Student: What surface of the target, the bacterial protein TnpV, does this minibinder cover?

Target sequence: METLAISYHEGEDGMLYPDIKAAEQTETGTLGKFGIMAREYLEENYPQRYRSLVRFGNLYPKLKEVEEEANRMLDSLMEKYLEKHRPENPNSTMEMFRIRKQGMMEAEEIIRHDLINQFH

Starting binder sequence: SKEEVERAFKGVVLAFNELVKAARESPPGEYSEVIKRYKDLMDATMAYITALERAGQMRLANAYNDLFEKALKSVEELERRKRAQ

A model of the two together, with the target as the first chain:
Amino acid sequence: METLAISYHEGEDGMLYPDIKAAEQTETGTLGKFGIMAREYLEENYPQRYRSLVRFGNLYPKLKEVEEEANRMLDSLMEKYLEKHRPENPNSTMEMFRIRKQGMMEAEEIIRHDLINQFH
Amino acid sequence: SKEEVERAFKGVVLAFNELVKAARESPPGEYSEVIKRYKDLMDATMAYITALERAGQMRLANAYNDLFEKALKSVEELERRKRAQ
């Protein structure tokens, strides 16, 4: 029996469904990638602000606001990137994946500088 | 379209269930069927990502890129193990 690297759950229909990050991002008390980036940036660069938000129970709501804005930016940046960078072979799943991965990396850098690093 | 998205999603679920079945049934050291099912999952997942993009569901399409990458990394690891035999 080979151990799978993909976690999953059983649906009511008896079928198995892979666990997807988007579902995890909607869970109370969890943060996605950009929420974690924002928390780390705030804790390192504005520790007094960080402690105040923790003390008064406002950290998670504030981080979720930043995370949602970051995801909106990602969606927009990716749409523009994919329109500009078309595959030479649309049937090549590897080419499609490489284009998407490059676009995601470039978008994350823009989001880090323009949104996350402006957060306080 | 909505129908394209629904059809492609069913393809992902079916490919994933075949992958789990292959993993459960394969003897230790036999990787060929599991590798095949991971590759099928990659194809189904990219089709779903593309359908989601055409339907304007970019947020969800981006989320499924992670599933594709996990499957790809698994293929690379299993192929490495198969070569080492």

Tutor: Binder helix 1 lies against the target's N-terminal stretch, including strand residues Y8 and M15 to P18. Helices 2 and 3 cover a helical face running from target N71 to M104, with helix 3 also reaching the N-terminal stretch. All structures and outcomes here come from prediction, with nothing measured at the bench. Each mutant is compared with the template, the best design so far.

Student: What happens with L67Q and R81K?

Tutor: The pair is predicted to be tolerated, with no gain, so the template stays. In helix 3, glutamine keeps leucine's contacts with target P18 and I20 but loses I6. Lysine hardly reaches target E2, which the longer arginine held in a salt bridge. Neither lost contact seems essential.

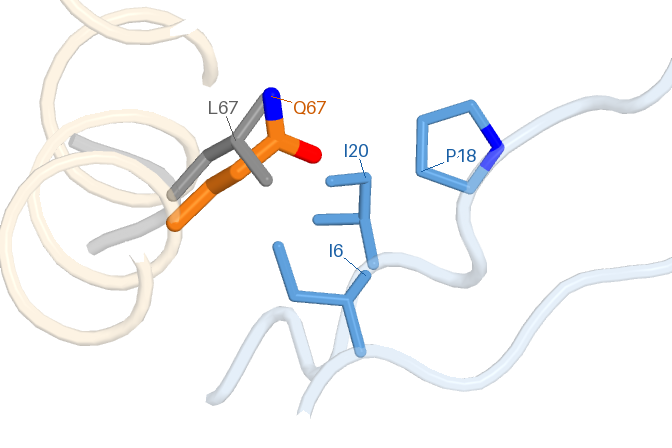
L67Q beside target I6, P18 and I20, with the old side chain gray, the new one orange and target residues blue. The close-ups each come from a single predicted structure, whose polar contacts are dashed; the text counts only contacts that most of the models share.

Student: And F16W with L19Q, in helix 1?

Tutor: The calculation finds little difference. Tryptophan fills much the same site as phenylalanine, against target I6, Y8, L16 and P18, trading Y17 for L4. The polar Q19 mostly lets go of target L4, while new packing on target M1 may compensate.

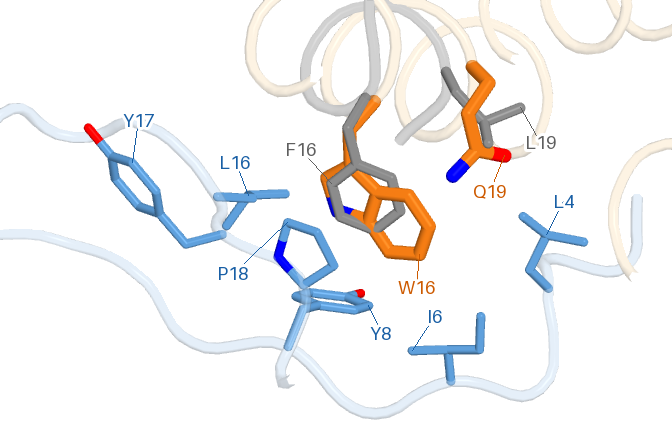
F16W and L19Q with target L4, I6, Y8 and L16 to P18.

Student: How about E53Y and N62Q?

Tutor: That mutant is predicted to bind much more weakly. Binder E53, in helix 2, loses its salt bridge to target R100, and position 62 leaves target M104. The binder shifts, putting the tyrosine against target L59 and pulling binder M46 off target T93, M96 and F97. The lost charge pair may have anchored the pose, though either change could be responsible.

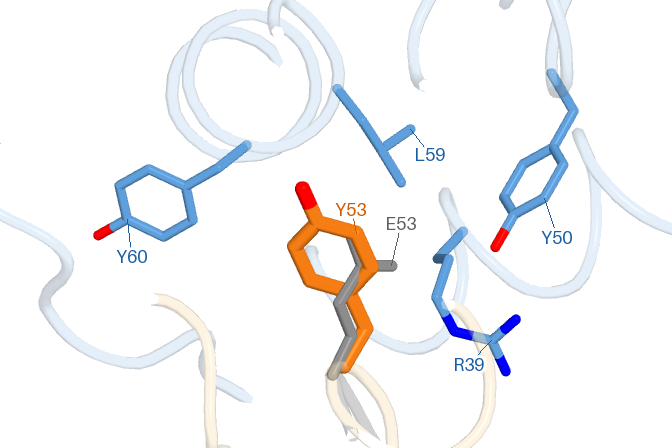
E53Y, with the old binder overlaid on the new pose, near target R39, Y50, L59 and Y60.

Student: What do R59F and E69P do in helix 3?

Tutor: They are computed to be highly unfavorable. The new side chains still touch target N71 and F97, respectively, but the salt bridges to target D75 and K101 disappear. Proline also lacks the backbone NH that a helix needs, which may explain why nearby binder N65 and L72 come off target F97.

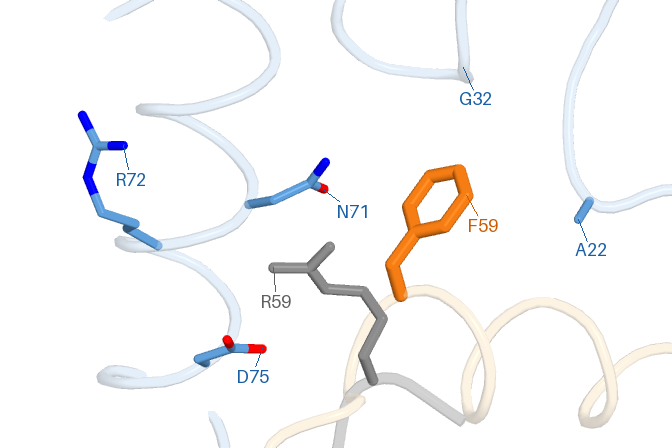
R59F among target residues including N71, R72 and D75.

Student: What about N62F with S74N?

Tutor: This mutant is predicted to bind much more tightly and becomes the template. Binder N62 packed only on target M104, whereas phenylalanine spreads across L74, D75, M78 and M104. Covering that largely hydrophobic patch is a plausible source of the gain, since binder position 74 only grazes target A5 before and after. Binder E53 also picks up target L82.

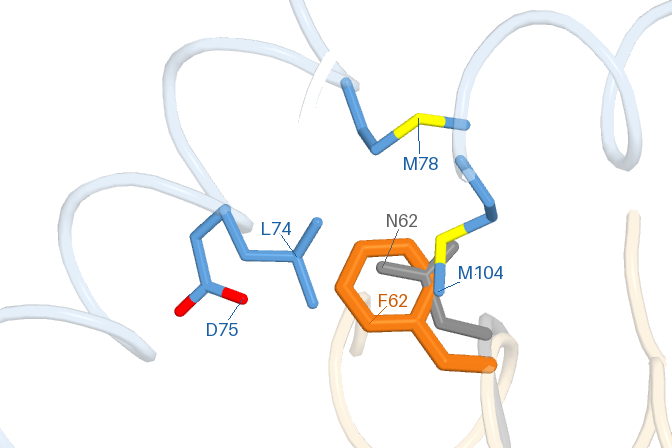
N62F against target L74, D75, M78 and M104.

Student: On that template, how do E53A and R59Q fare?

Tutor: They are strongly disfavored by the calculation. Alanine has neither the reach nor the charge to keep glutamate's packing on target L82 and salt bridge to R100. Q59 hydrogen-bonds to target N71 but gives up arginine's contact with D75, and binder F62 loses target D75 and M78.

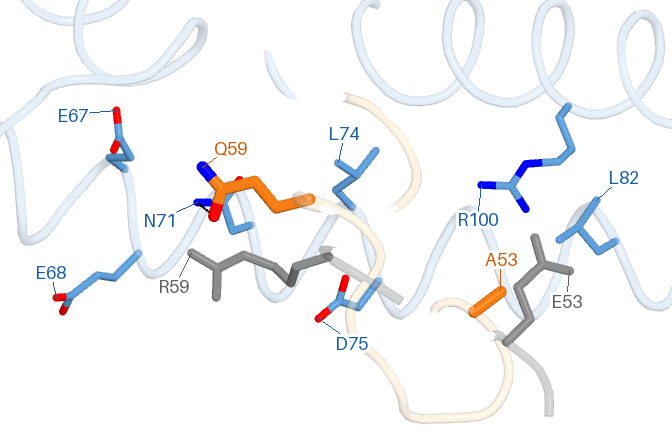
R59Q and E53A with target residues including N71, D75, L82 and R100.

Student: And F16R with N17L?

Tutor: Weaker binding is predicted. Binder F16 sat in a largely hydrophobic site, and N17 hydrogen-bonded to the backbone of target L16, which a leucine side chain cannot do. In a shifted pose, arginine instead finds target D19 and the P18 backbone, while leucine has no stable partner. The new salt bridge apparently cannot make up for the lost fit along the strand.

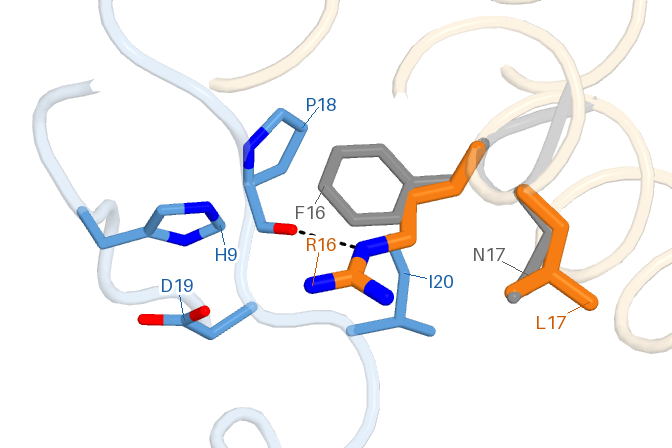
F16R and N17L, with the old binder overlaid on the new pose, near target H9, P18, D19 and I20.

Student: Suppose R59Q is paired with N74S?

Tutor: That is computed to be neutral, and the template stays. Glutamine now keeps arginine's packing on target N71 and D75 and hydrogen-bonds to both, while serine, like asparagine, just brushes target A5. This suggests that E53A drove the loss in the earlier R59Q mutant, and that N62F mattered more than S74N.

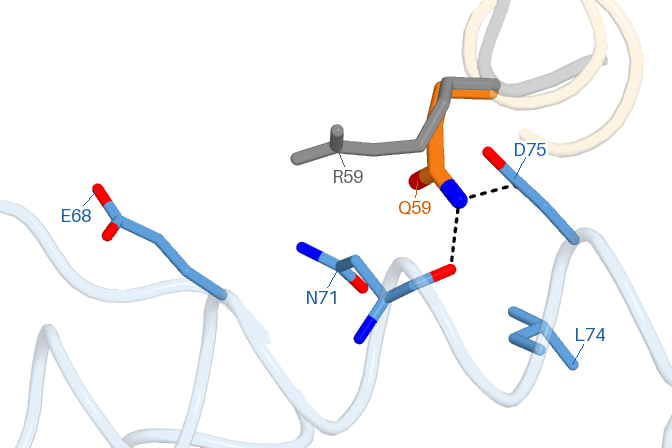
R59Q beside target E68, N71, L74 and D75.

Student: What comes of D43N and N65M?

Tutor: Predicted binding is essentially unchanged. Binder position 43 remains at the fringe of target T93. Methionine at 65 packs on target F97, R100, K101 and M104, where asparagine made only glancing contact. The contacts don't explain why that brings no gain.

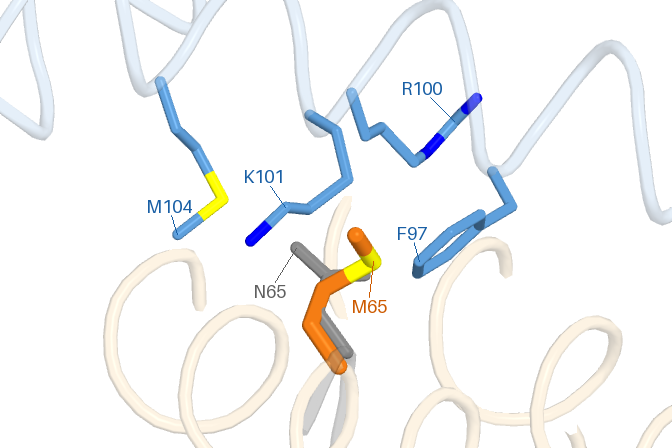
N65M with target F97, R100, K101 and M104.

Student: How does E53L with M58I do?

Tutor: It is predicted to be very damaging. Leucine keeps neither target L82 nor the R100 salt bridge. Isoleucine, shorter than methionine and branched near the backbone, loses target M78 and E79. Binder F62, F68 and L72 shed contacts too, so the helical face seems to loosen broadly.

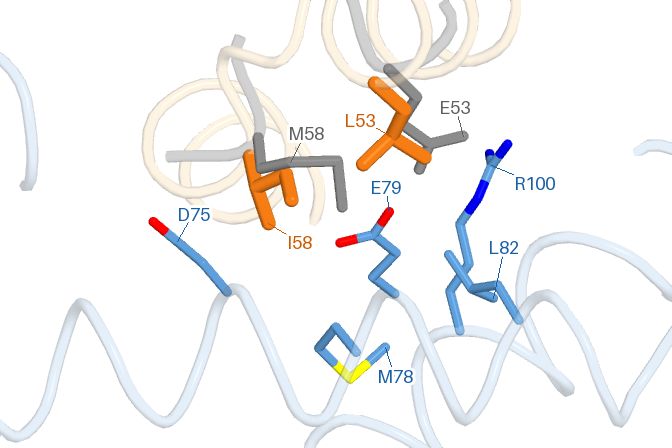
M58I and E53L near target D75, M78, E79, L82 and R100.

Student: And L14F with F62V?

Tutor: The calculation rates this about level with the template. Binder position 14 goes from skimming target M15 to no lasting contact. Valine at 62 keeps only target M104, while binder M58 gains target D75 and L82, perhaps compensating. So the ring is not indispensable, and hydrophobic character at 62 may count for more than size.

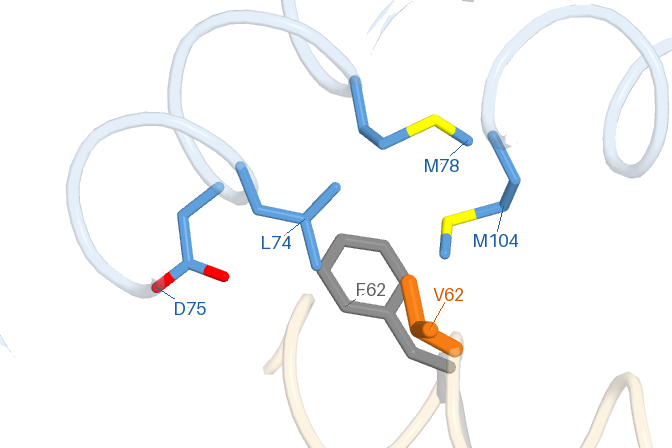
F62V with target L74, D75, M78 and M104.

Student: What about E53Q and Y64M?

Tutor: Much weaker binding is predicted. Methionine still packs on target I20, as tyrosine did. Glutamine has nearly glutamate's shape, but it loses target L82 and offers R100 only a neutral hydrogen bond. That points to the negative charge at 53, although Y64M may contribute.

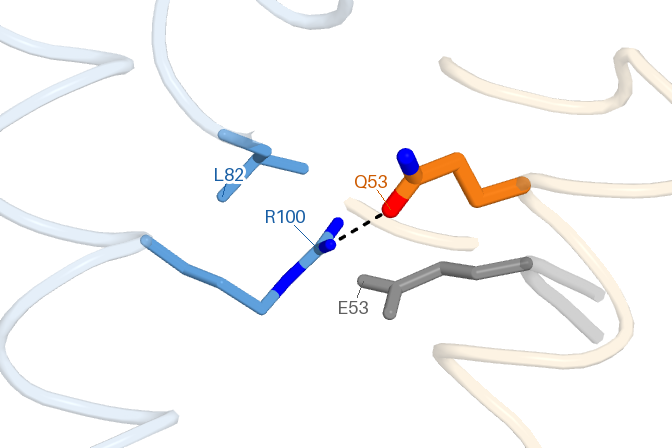
E53Q beside target L82 and R100.

Student: What is the result of R24N with R81Y?

Tutor: The pair is disfavored by the calculation. Binder R24, in helix 1, hydrogen-bonded to target Y8, which the shorter asparagine fails to reach. Tyrosine at 81 loses arginine's faint contact with target E2. The hydrogen bond is the more visible loss, but the two effects cannot be separated.

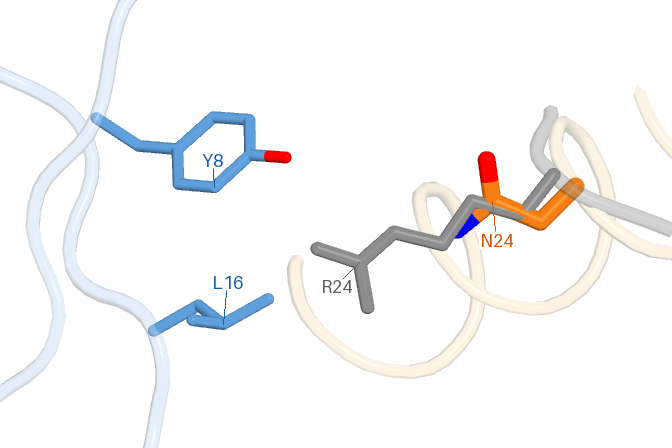
R24N near target Y8 and L16.

Student: And F16L with F68L?

Tutor: These are predicted to be tolerated, without improving on the template. Leucine at 16 keeps target Y8, L16, Y17 and P18, losing I6. Leucine at 68 keeps target F97 but not T93 or M94. Smaller hydrophobic side chains seem adequate in both places. Binder R24 also loses its bond to target Y8 here, so that bond is not always needed.

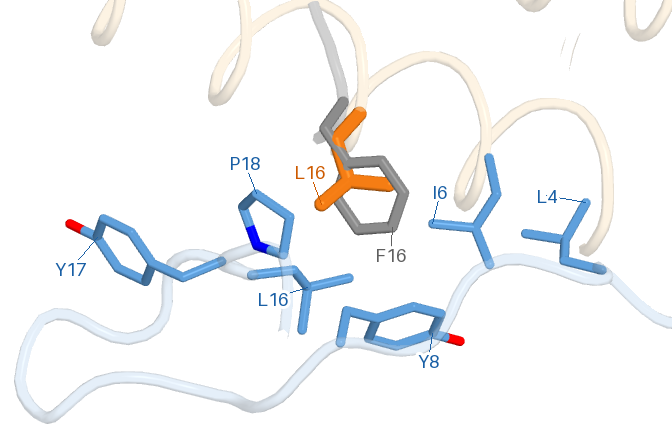
F16L with target L4, I6, Y8 and L16 to P18.

Student: What if F16L comes with E53L?

Tutor: That is computed to be very unfavorable. No reliable binding arrangement emerges, so the new contacts are unknown. Since F16L was tolerated alongside F68L, the likelier cause is removing the glutamate that pairs with target R100.

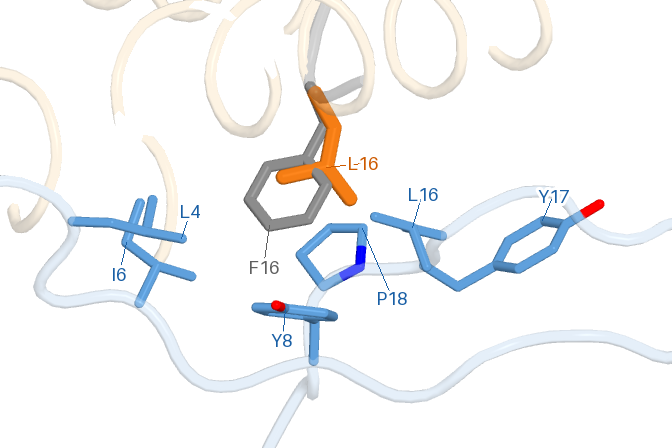
F16L, with the mutant overlaid on the template's pose, beside target L4, I6, Y8 and L16 to P18.

Student: How do T45L and N65L fare?

Tutor: They are predicted to be advantageous, and this mutant becomes the template. Leucine at 65 packs on target F97 and R100, which asparagine scarcely reached. Position 45 has no persistent target contact either way, though leucine generally suits a helix better than threonine does. Methionine at 65 also added packing, yet that mutant gained nothing, so leucine's particular shape or a steadier binder may be the reason.

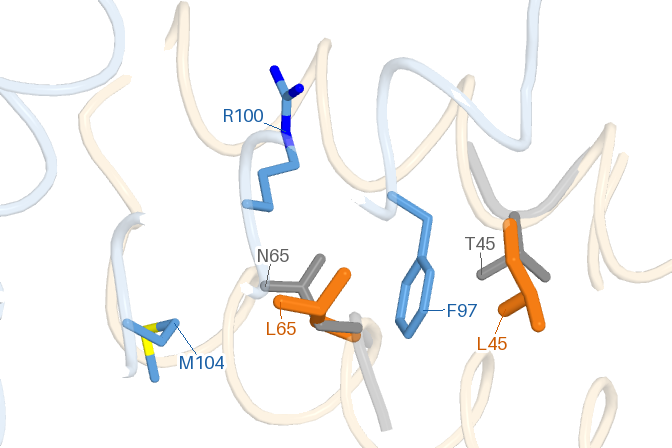
N65L and T45L with target F97, R100 and M104.

Student: From there, what do M46F and L78K do?

Tutor: The mutant is predicted to bind more weakly. In helix 2, phenylalanine keeps methionine's contacts with target T93 and M96 and adds N91, but loses F97 and R100, perhaps because a rigid ring adapts less well. Lysine at 78 trades packing on target T3 for a salt bridge to E2, and binder Y38 loses its hydrogen bonds to the backbone of target T3 and A5. Either disturbance could be costly.

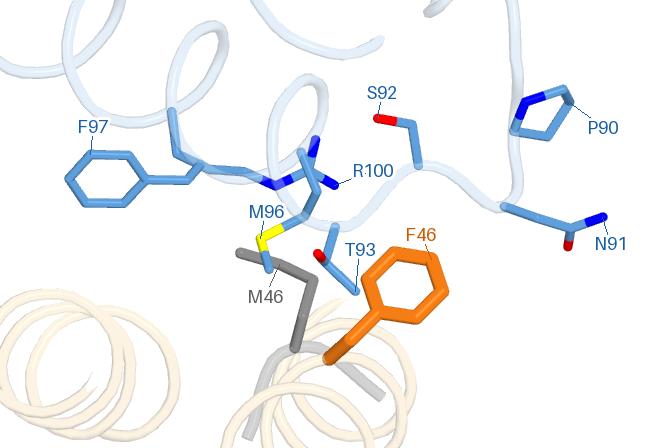
M46F among target P90 to T93, M96, F97 and R100.

Student: And M58N with E69F?

Tutor: They are predicted to be severely damaging. The short, polar asparagine loses methionine's packing on target D75, M78 and E79. Phenylalanine at 69 spreads over target M94, F97, R98 and K101, but cannot form glutamate's salt bridge to K101. Broader packing there apparently does not repay those losses.

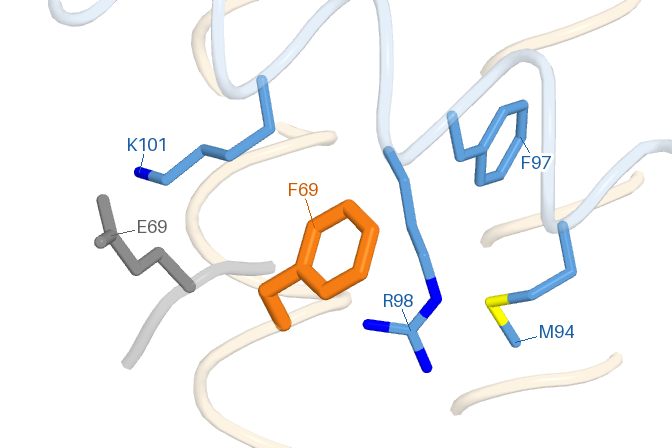
E69F against target M94, F97, R98 and K101.

Student: Which design comes out best overall?

Tutor: The template carrying N62F, S74N, T45L and N65L, which is predicted to bind much more tightly than the start, with a confidently modelled interface.

Final binder sequence: SKEEVERAFKGVVLAFNELVKAARESPPGEYSEVIKRYKDLMDALMAYITALERAGQMRLAFAYLDLFEKALKNVEELERRKRAQ

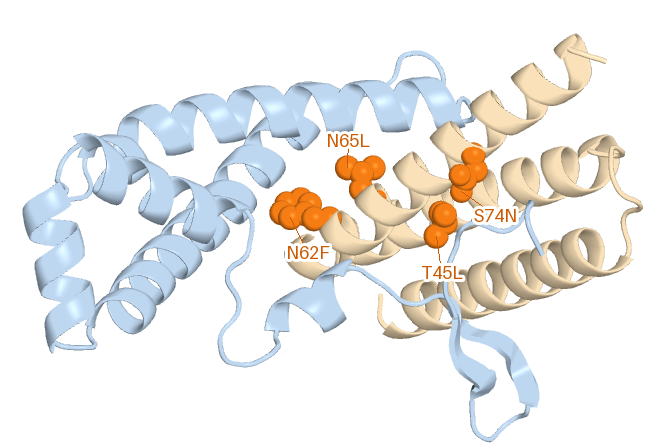
The final complex, with the target pale blue, the binder pale orange and side chains that differ from the start as orange spheres.

Student: So what does this target want from a binder?

Tutor: The predictions favor hydrophobic cover of its helical face, flanked by acidic partners for its basic residues. The most consistent signal is binder E53 opposite target R100: every mutant replacing it is strongly disfavored. Binder E69 opposite target K101 and M58 over target M78 also look worth keeping, as does M46 by target F97, though all these changes came in pairs.

They favor a hydrophobic side chain at binder 62, phenylalanine or even valine, against target M104, and leucine at 65 against target F97, in company with leucine at 45. Position 68 accepts phenylalanine or leucine, and 59 accepts arginine or glutamine beside target N71 and D75. Along the target's strand, they favor phenylalanine, tryptophan or leucine at binder 16, with N17 bonding to the backbone.

The calculations argue against neutralizing the glutamates, shortening M58, putting a charge in the hydrophobic site at 16, or placing proline within helix 3.